Researcher: The target is thymidylate kinase from Candidatus Aerophobetes, possibly just one domain of it: MLFISFEGIDKSGKTTQTSLLAQYLKERGHRVLKTSEPGGTKLGIKAKEILLGPSHPKMSKISELLLYLADRAEHVEKIIKPALAQGKIVISDRFADATLAYQGYGRELKMEWIEELNRIVTQDILPDITFLLDINPSLARQRGEKKDRMEQEGQSFHQRVRQGYLELAKSHPERIKIVPGEEPPQSIHLTIREILSPYLASGEQKKNSPEKARLKRASIEGSEDVI

The starting nanobody, numbered sequentially along its chain, is: QVQLVESGGALVQPGGSLRLSCAASGFTISNLIARWYRQAPGKEREWVAGMYPKLGETSYEDSVKGRFTISRDDARNTVYLQMNSLKPEDTAVYYCNVYKSRNYWGQGTQVTVSS

Modeller: All structures and effects on binding here are computed, with nothing measured in an experiment.

Researcher: What happens with S to M at binder position 59, together with Y to W at position 99? S59 in CDR2 grazes the target's L190, and Y99 in CDR3 rests on its I195.

Modeller: The pair is predicted to be deleterious, so the parent sequence stays. M59 lies against target residues Q186, S187 and L190. W99 keeps I195, reaches K177 and hydrogen bonds to the backbone of I178, as the binder's N103 now does too. These added contacts don't explain the loss, and neither mutation can be singled out.

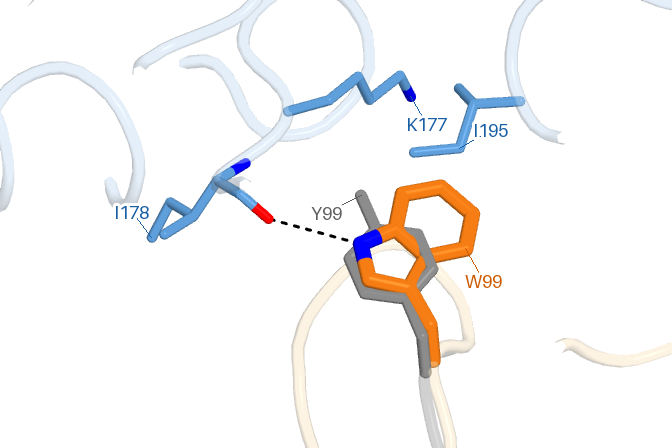
Y to W at position 99 near K177, I178 and I195, with the old side chain gray, the new one orange and target residues blue. Here and below, any dashes link polar atoms that lie close in one sampled model; the text counts only contacts that most of the models share.

Researcher: And I to P at position 33? This CDR1 isoleucine sits against the target's T191 and E194.

Modeller: The modelled interaction gets much weaker. P33 keeps E194 but loses T191. Proline probably covers this helix surface less well, and its ring may also strain the binder's backbone.

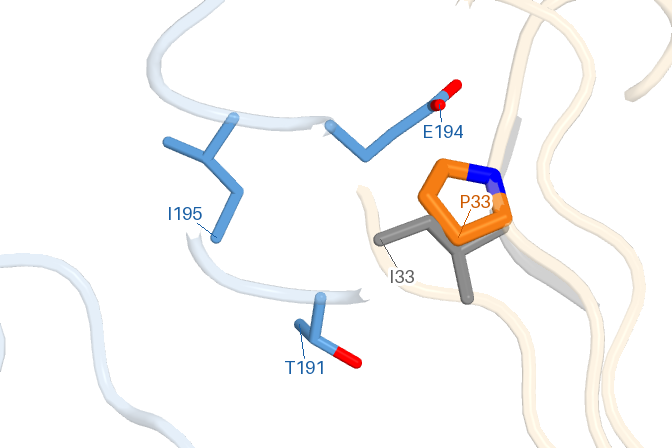
I to P at position 33, with target residues T191, E194 and I195.

Researcher: In CDR2, E57 forms a salt bridge with the target's R193. What about E to A at position 57?

Modeller: Predicted affinity is lower. A57 makes no lasting contact with the target, and the nanobody shifts its position. The glutamate's charge or its length may help to hold the loop in place.

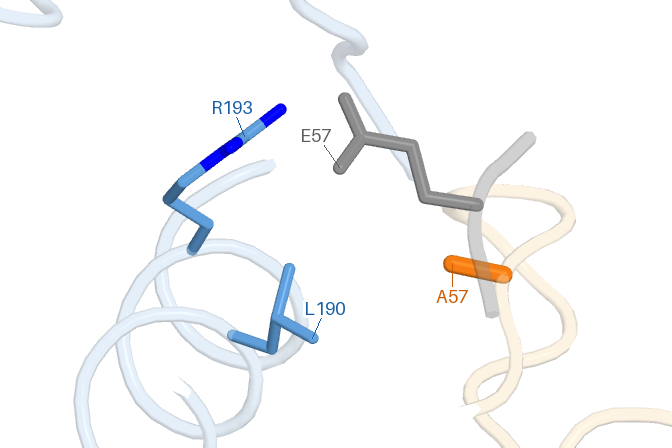
E to A at position 57, with target residues L190 and R193.

Researcher: R35 in CDR1 also forms a salt bridge, with the target's E183. How does R to N at position 35 fare?

Modeller: It is predicted to be strongly deleterious, and the nanobody can no longer be placed reliably. Asparagine is short and uncharged, so it presumably cannot replace the pairing with E183.

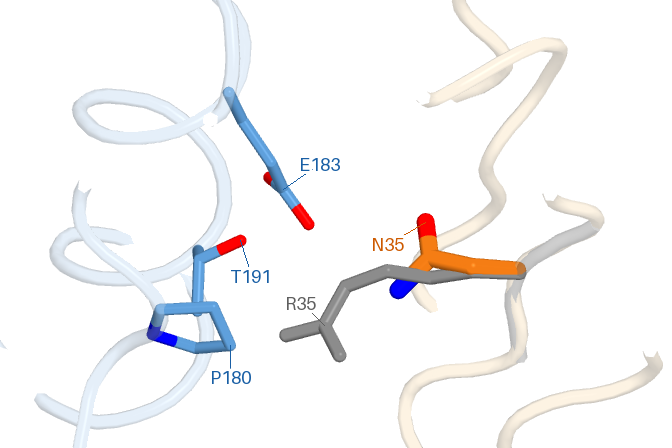
R to N at position 35, overlaid on the parent's pose, with target residues P180, E183 and T191.

Researcher: Suppose that same arginine changes, R to W at position 35, along with N to K at position 31. N31 in CDR1 only brushes the target's E194.

Modeller: Predicted affinity is far lower, and the binding geometry is uncertain. The two effects can't be separated, but losing the E183 salt bridge is a plausible cause, since tryptophan offers bulk without charge.

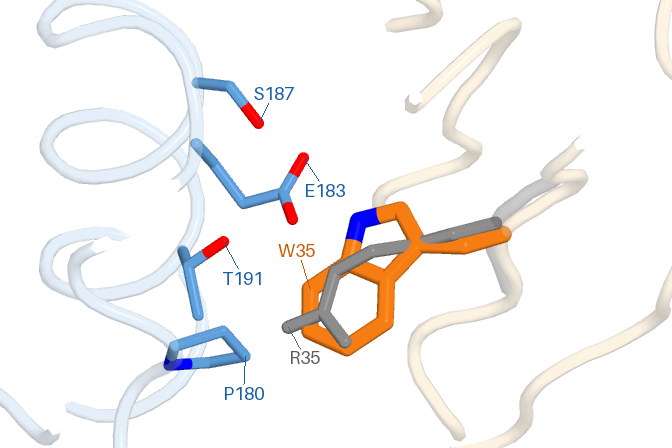
R to W at position 35, with target residues P180, E183, S187 and T191.

Researcher: What about I to H at position 33, where the isoleucine meets the target's T191 and E194?

Modeller: This too is predicted to be strongly deleterious, with no dependable binding arrangement. A flat, polar ring may fit poorly here. Together with the proline variant, it suggests the site favors a branched aliphatic side chain.

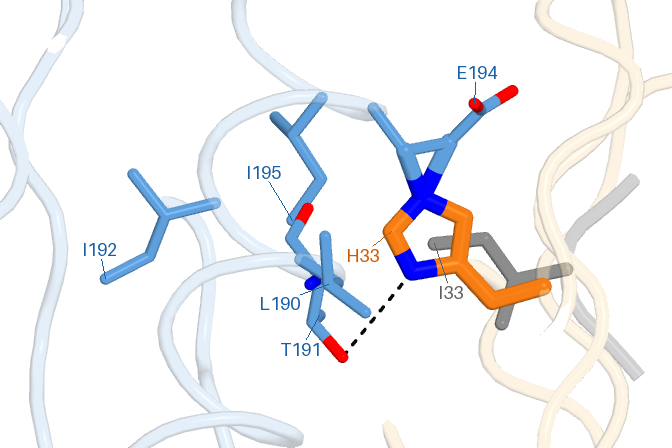
I to H at position 33, with target residues including T191, E194 and I195.

Researcher: Next is K to R at position 54 in CDR2. The lysine lies along the target's E194, S197 and P198, with a backbone hydrogen bond to E194.

Modeller: The modelled interaction gets stronger, and this variant becomes the parent sequence. R54 keeps the same contacts. Elsewhere, the binder's N103 gains a hydrogen bond to the backbone of the target's I178, while E57 loses its salt bridge with R193, so that bridge appears dispensable. Arginine's broad, flat tip may cover the helix end better, though the contacts don't settle the reason.

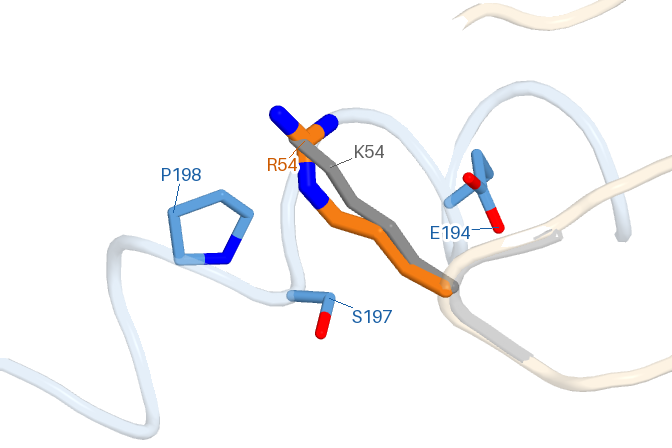
K to R at position 54, with target residues E194, S197 and P198.

Researcher: In CDR3, neither S101 nor R102 has a persistent target contact. What comes of S to L at position 101 with R to Y at position 102?

Modeller: The pair is predicted to be beneficial, and both mutations join the parent sequence. L101 and Y102 each settle against P173 in a target loop. Proline offers a nonpolar surface that suits aliphatic and aromatic side chains, so CDR3 probably gains a new foothold. How the credit divides is unknown.

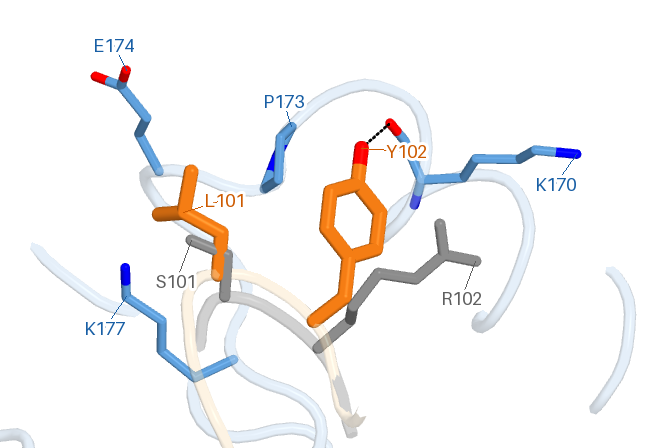
S to L at position 101 and R to Y at position 102, with target residues K170, P173, E174 and K177.

Researcher: Now take L to R at position 55 with L to Y at position 101. L55 in CDR2 contacts the target's L190, R193 and E194, with a backbone hydrogen bond to E194, and L101 rests on P173.

Modeller: Predicted affinity falls sharply, and no trustworthy complex emerges. The parent sequence keeps both leucines. R55 would bring a positive charge beside R193, and Y101 may be too bulky for its site. Either or both could be responsible.

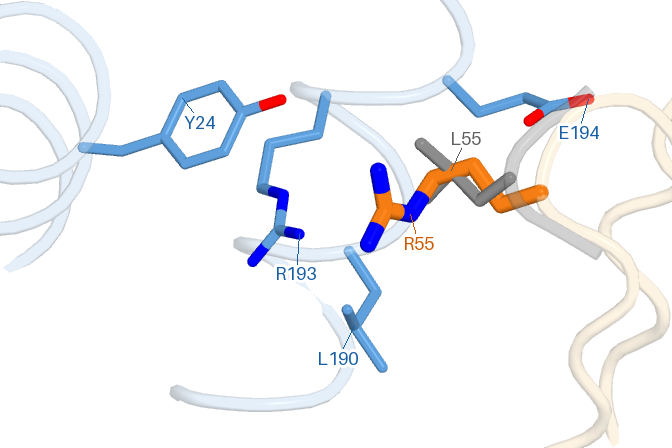
L to R at position 55, with target residues including L190, R193 and E194.

Researcher: Y52 in CDR2 hydrogen bonds to the target's S187 and covers L190, T191 and E194. What does Y to N at position 52 do?

Modeller: The modelled interaction becomes far weaker, leaving the nanobody's placement in doubt. Tyrosine spans successive helix turns with its ring and hydroxyl, and asparagine is likely too small to do that.

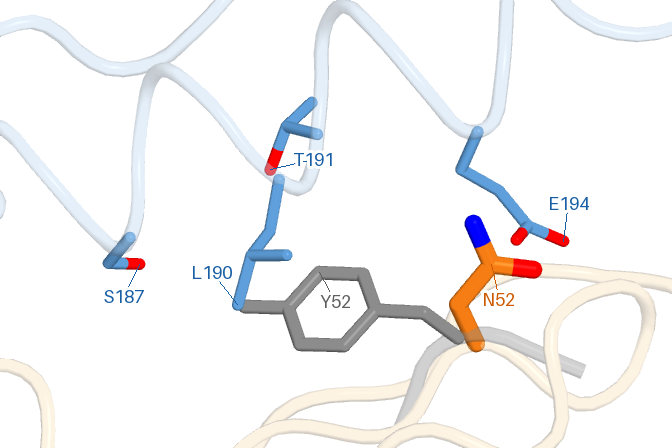
Y to N at position 52, overlaid on the parent's pose, with target residues S187, L190, T191 and E194.

Researcher: How about R to D at position 35 with S to V at position 59? In the current parent sequence, R35 pairs with the target's E183, touches P180 and hydrogen bonds to T191. S59 just skims L190.

Modeller: This variant is predicted to be severely deleterious, with no reliable docking position. Aspartate would face E183 with a like charge. The valine's effect is unknown, but every variant lacking R35 fares badly in the predictions, which points to the arginine.

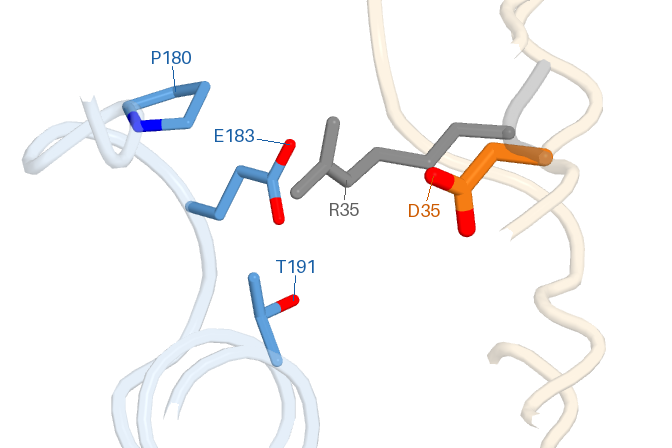
R to D at position 35, with target residues P180, E183 and T191.

Researcher: N103 in CDR3 hydrogen bonds to the backbone of the target's I178. What about N to Q at position 103?

Modeller: Predicted affinity is lower, so the asparagine stays. Q103 touches P180 but gives up the bond to I178, whose backbone now bonds with the binder's Y99. The binder's I33 also loses its contact with I195, and L101 leaves P173. The longer, more flexible side chain may misplace its amide and unsettle the loop.

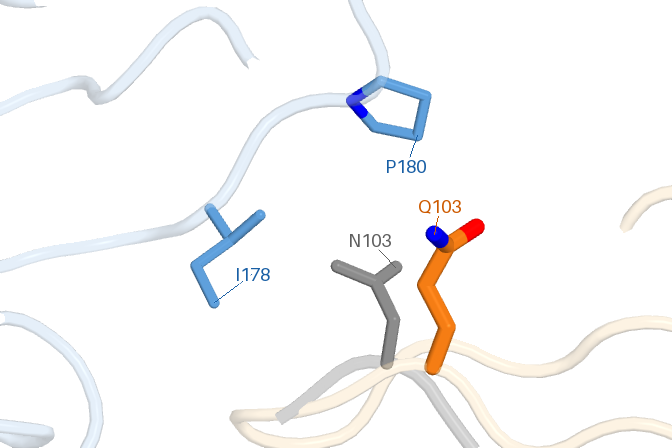
N to Q at position 103, with target residues I178 and P180.

Researcher: Consider P to T at position 53 with L to Y at position 101. P53 in CDR2 lightly touches the target's E194, and L101 lies on P173.

Modeller: The modelled interaction is much weaker, and its geometry is unresolved. Removing the proline may loosen CDR2, or tyrosine may crowd the target loop. Both variants carrying Y101 do poorly, but each has another mutation, so the tyrosine is only a suspect.

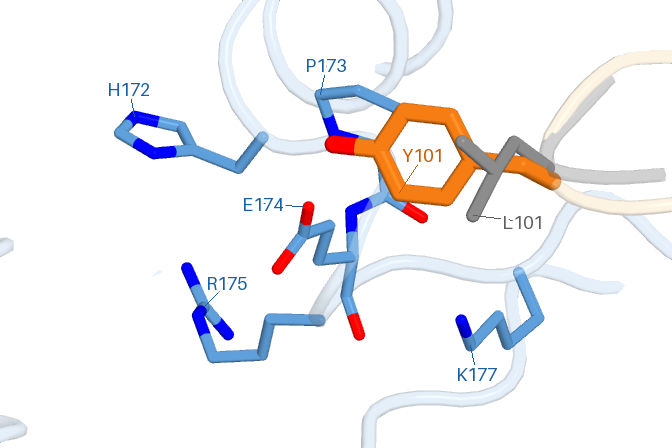
L to Y at position 101, overlaid on the parent's pose, with target residues including P173, E174 and K177.

Researcher: What about N to H at position 103, again replacing the asparagine that bonds to the target's I178 backbone?

Modeller: That is predicted to be beneficial, and it enters the parent sequence. H103 keeps the hydrogen bond and also presses against I178 and P180. The binder's Y99 gains a bond to the I178 backbone, P53 closes on E194, and E57 meets L190. Unlike glutamine, the rigid ring seems to hold a hydrogen-bonding group in place while adding surface contact.

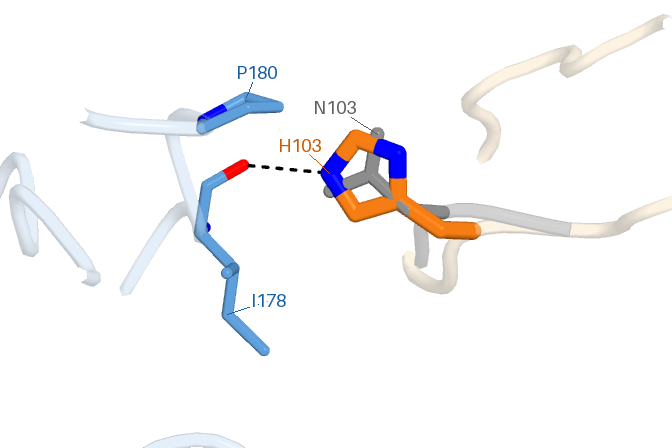
N to H at position 103, with target residues I178 and P180.

Researcher: And S to D at position 59? The serine has only glancing contact with the target's S187 and L190.

Modeller: It is predicted to be neutral, and the parent sequence keeps serine. D59 leans on L190 but finds no charged partner, which may be why so little changes.

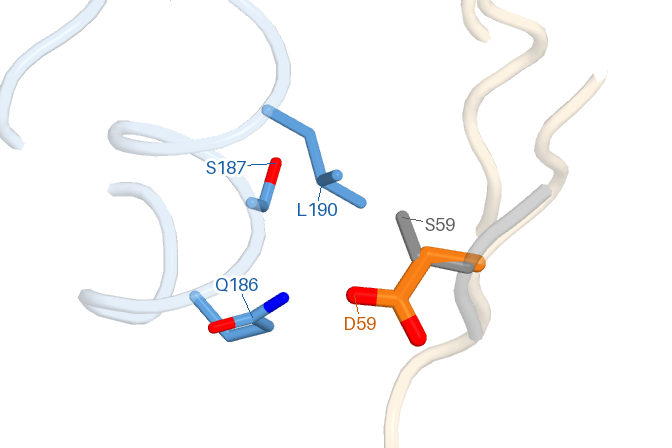
S to D at position 59, with target residues Q186, S187 and L190.

Researcher: Which design comes out best overall?

Modeller: The one carrying R54, L101, Y102 and H103. Its predicted affinity is far higher than the starting nanobody's, and its interface is modelled with confidence. The sequence is: QVQLVESGGALVQPGGSLRLSCAASGFTISNLIARWYRQAPGKEREWVAGMYPRLGETSYEDSVKGRFTISRDDARNTVYLQMNSLKPEDTAVYYCNVYKLYHYWGQGTQVTVSS

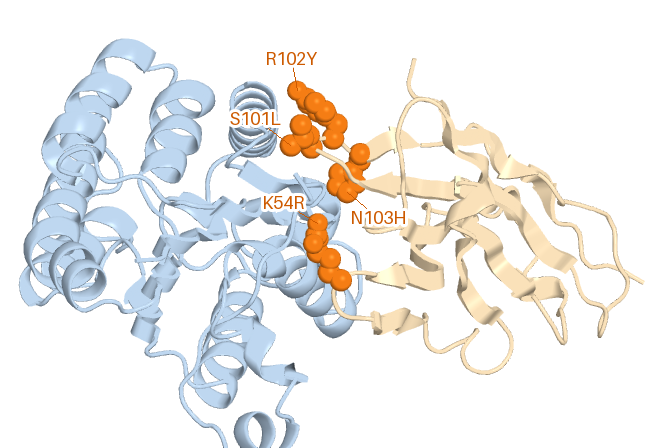
The final complex, with the target pale blue, the binder pale orange and side chains that differ from the start as orange spheres.

Researcher: What does this target want from a binder?

Modeller: The predictions favor a close fit along the target helix from S187 to P198. On the binder, that means a branched aliphatic side chain at 33, tyrosine at 52 and arginine over lysine at 54, with P53 and L55 best retained. They also favor a long, positive side chain at 35 to pair with the target's E183, which framework residues Y37 and W47 also contact, though neither is varied.

In CDR3, they favor leucine and tyrosine together at 101 and 102 against the target's P173, and histidine at 103, which joins Y99 in bonding to the I178 backbone. Position 59 tolerates aspartate without predicted gain.

The changes to avoid are replacing R35, proline or histidine at 33, shrinking Y52, alanine at 57 and glutamine at 103. M59 with W99, and Y101 with either R55 or T53, are disfavored as pairs. Extra contacts alone don't guarantee higher predicted affinity.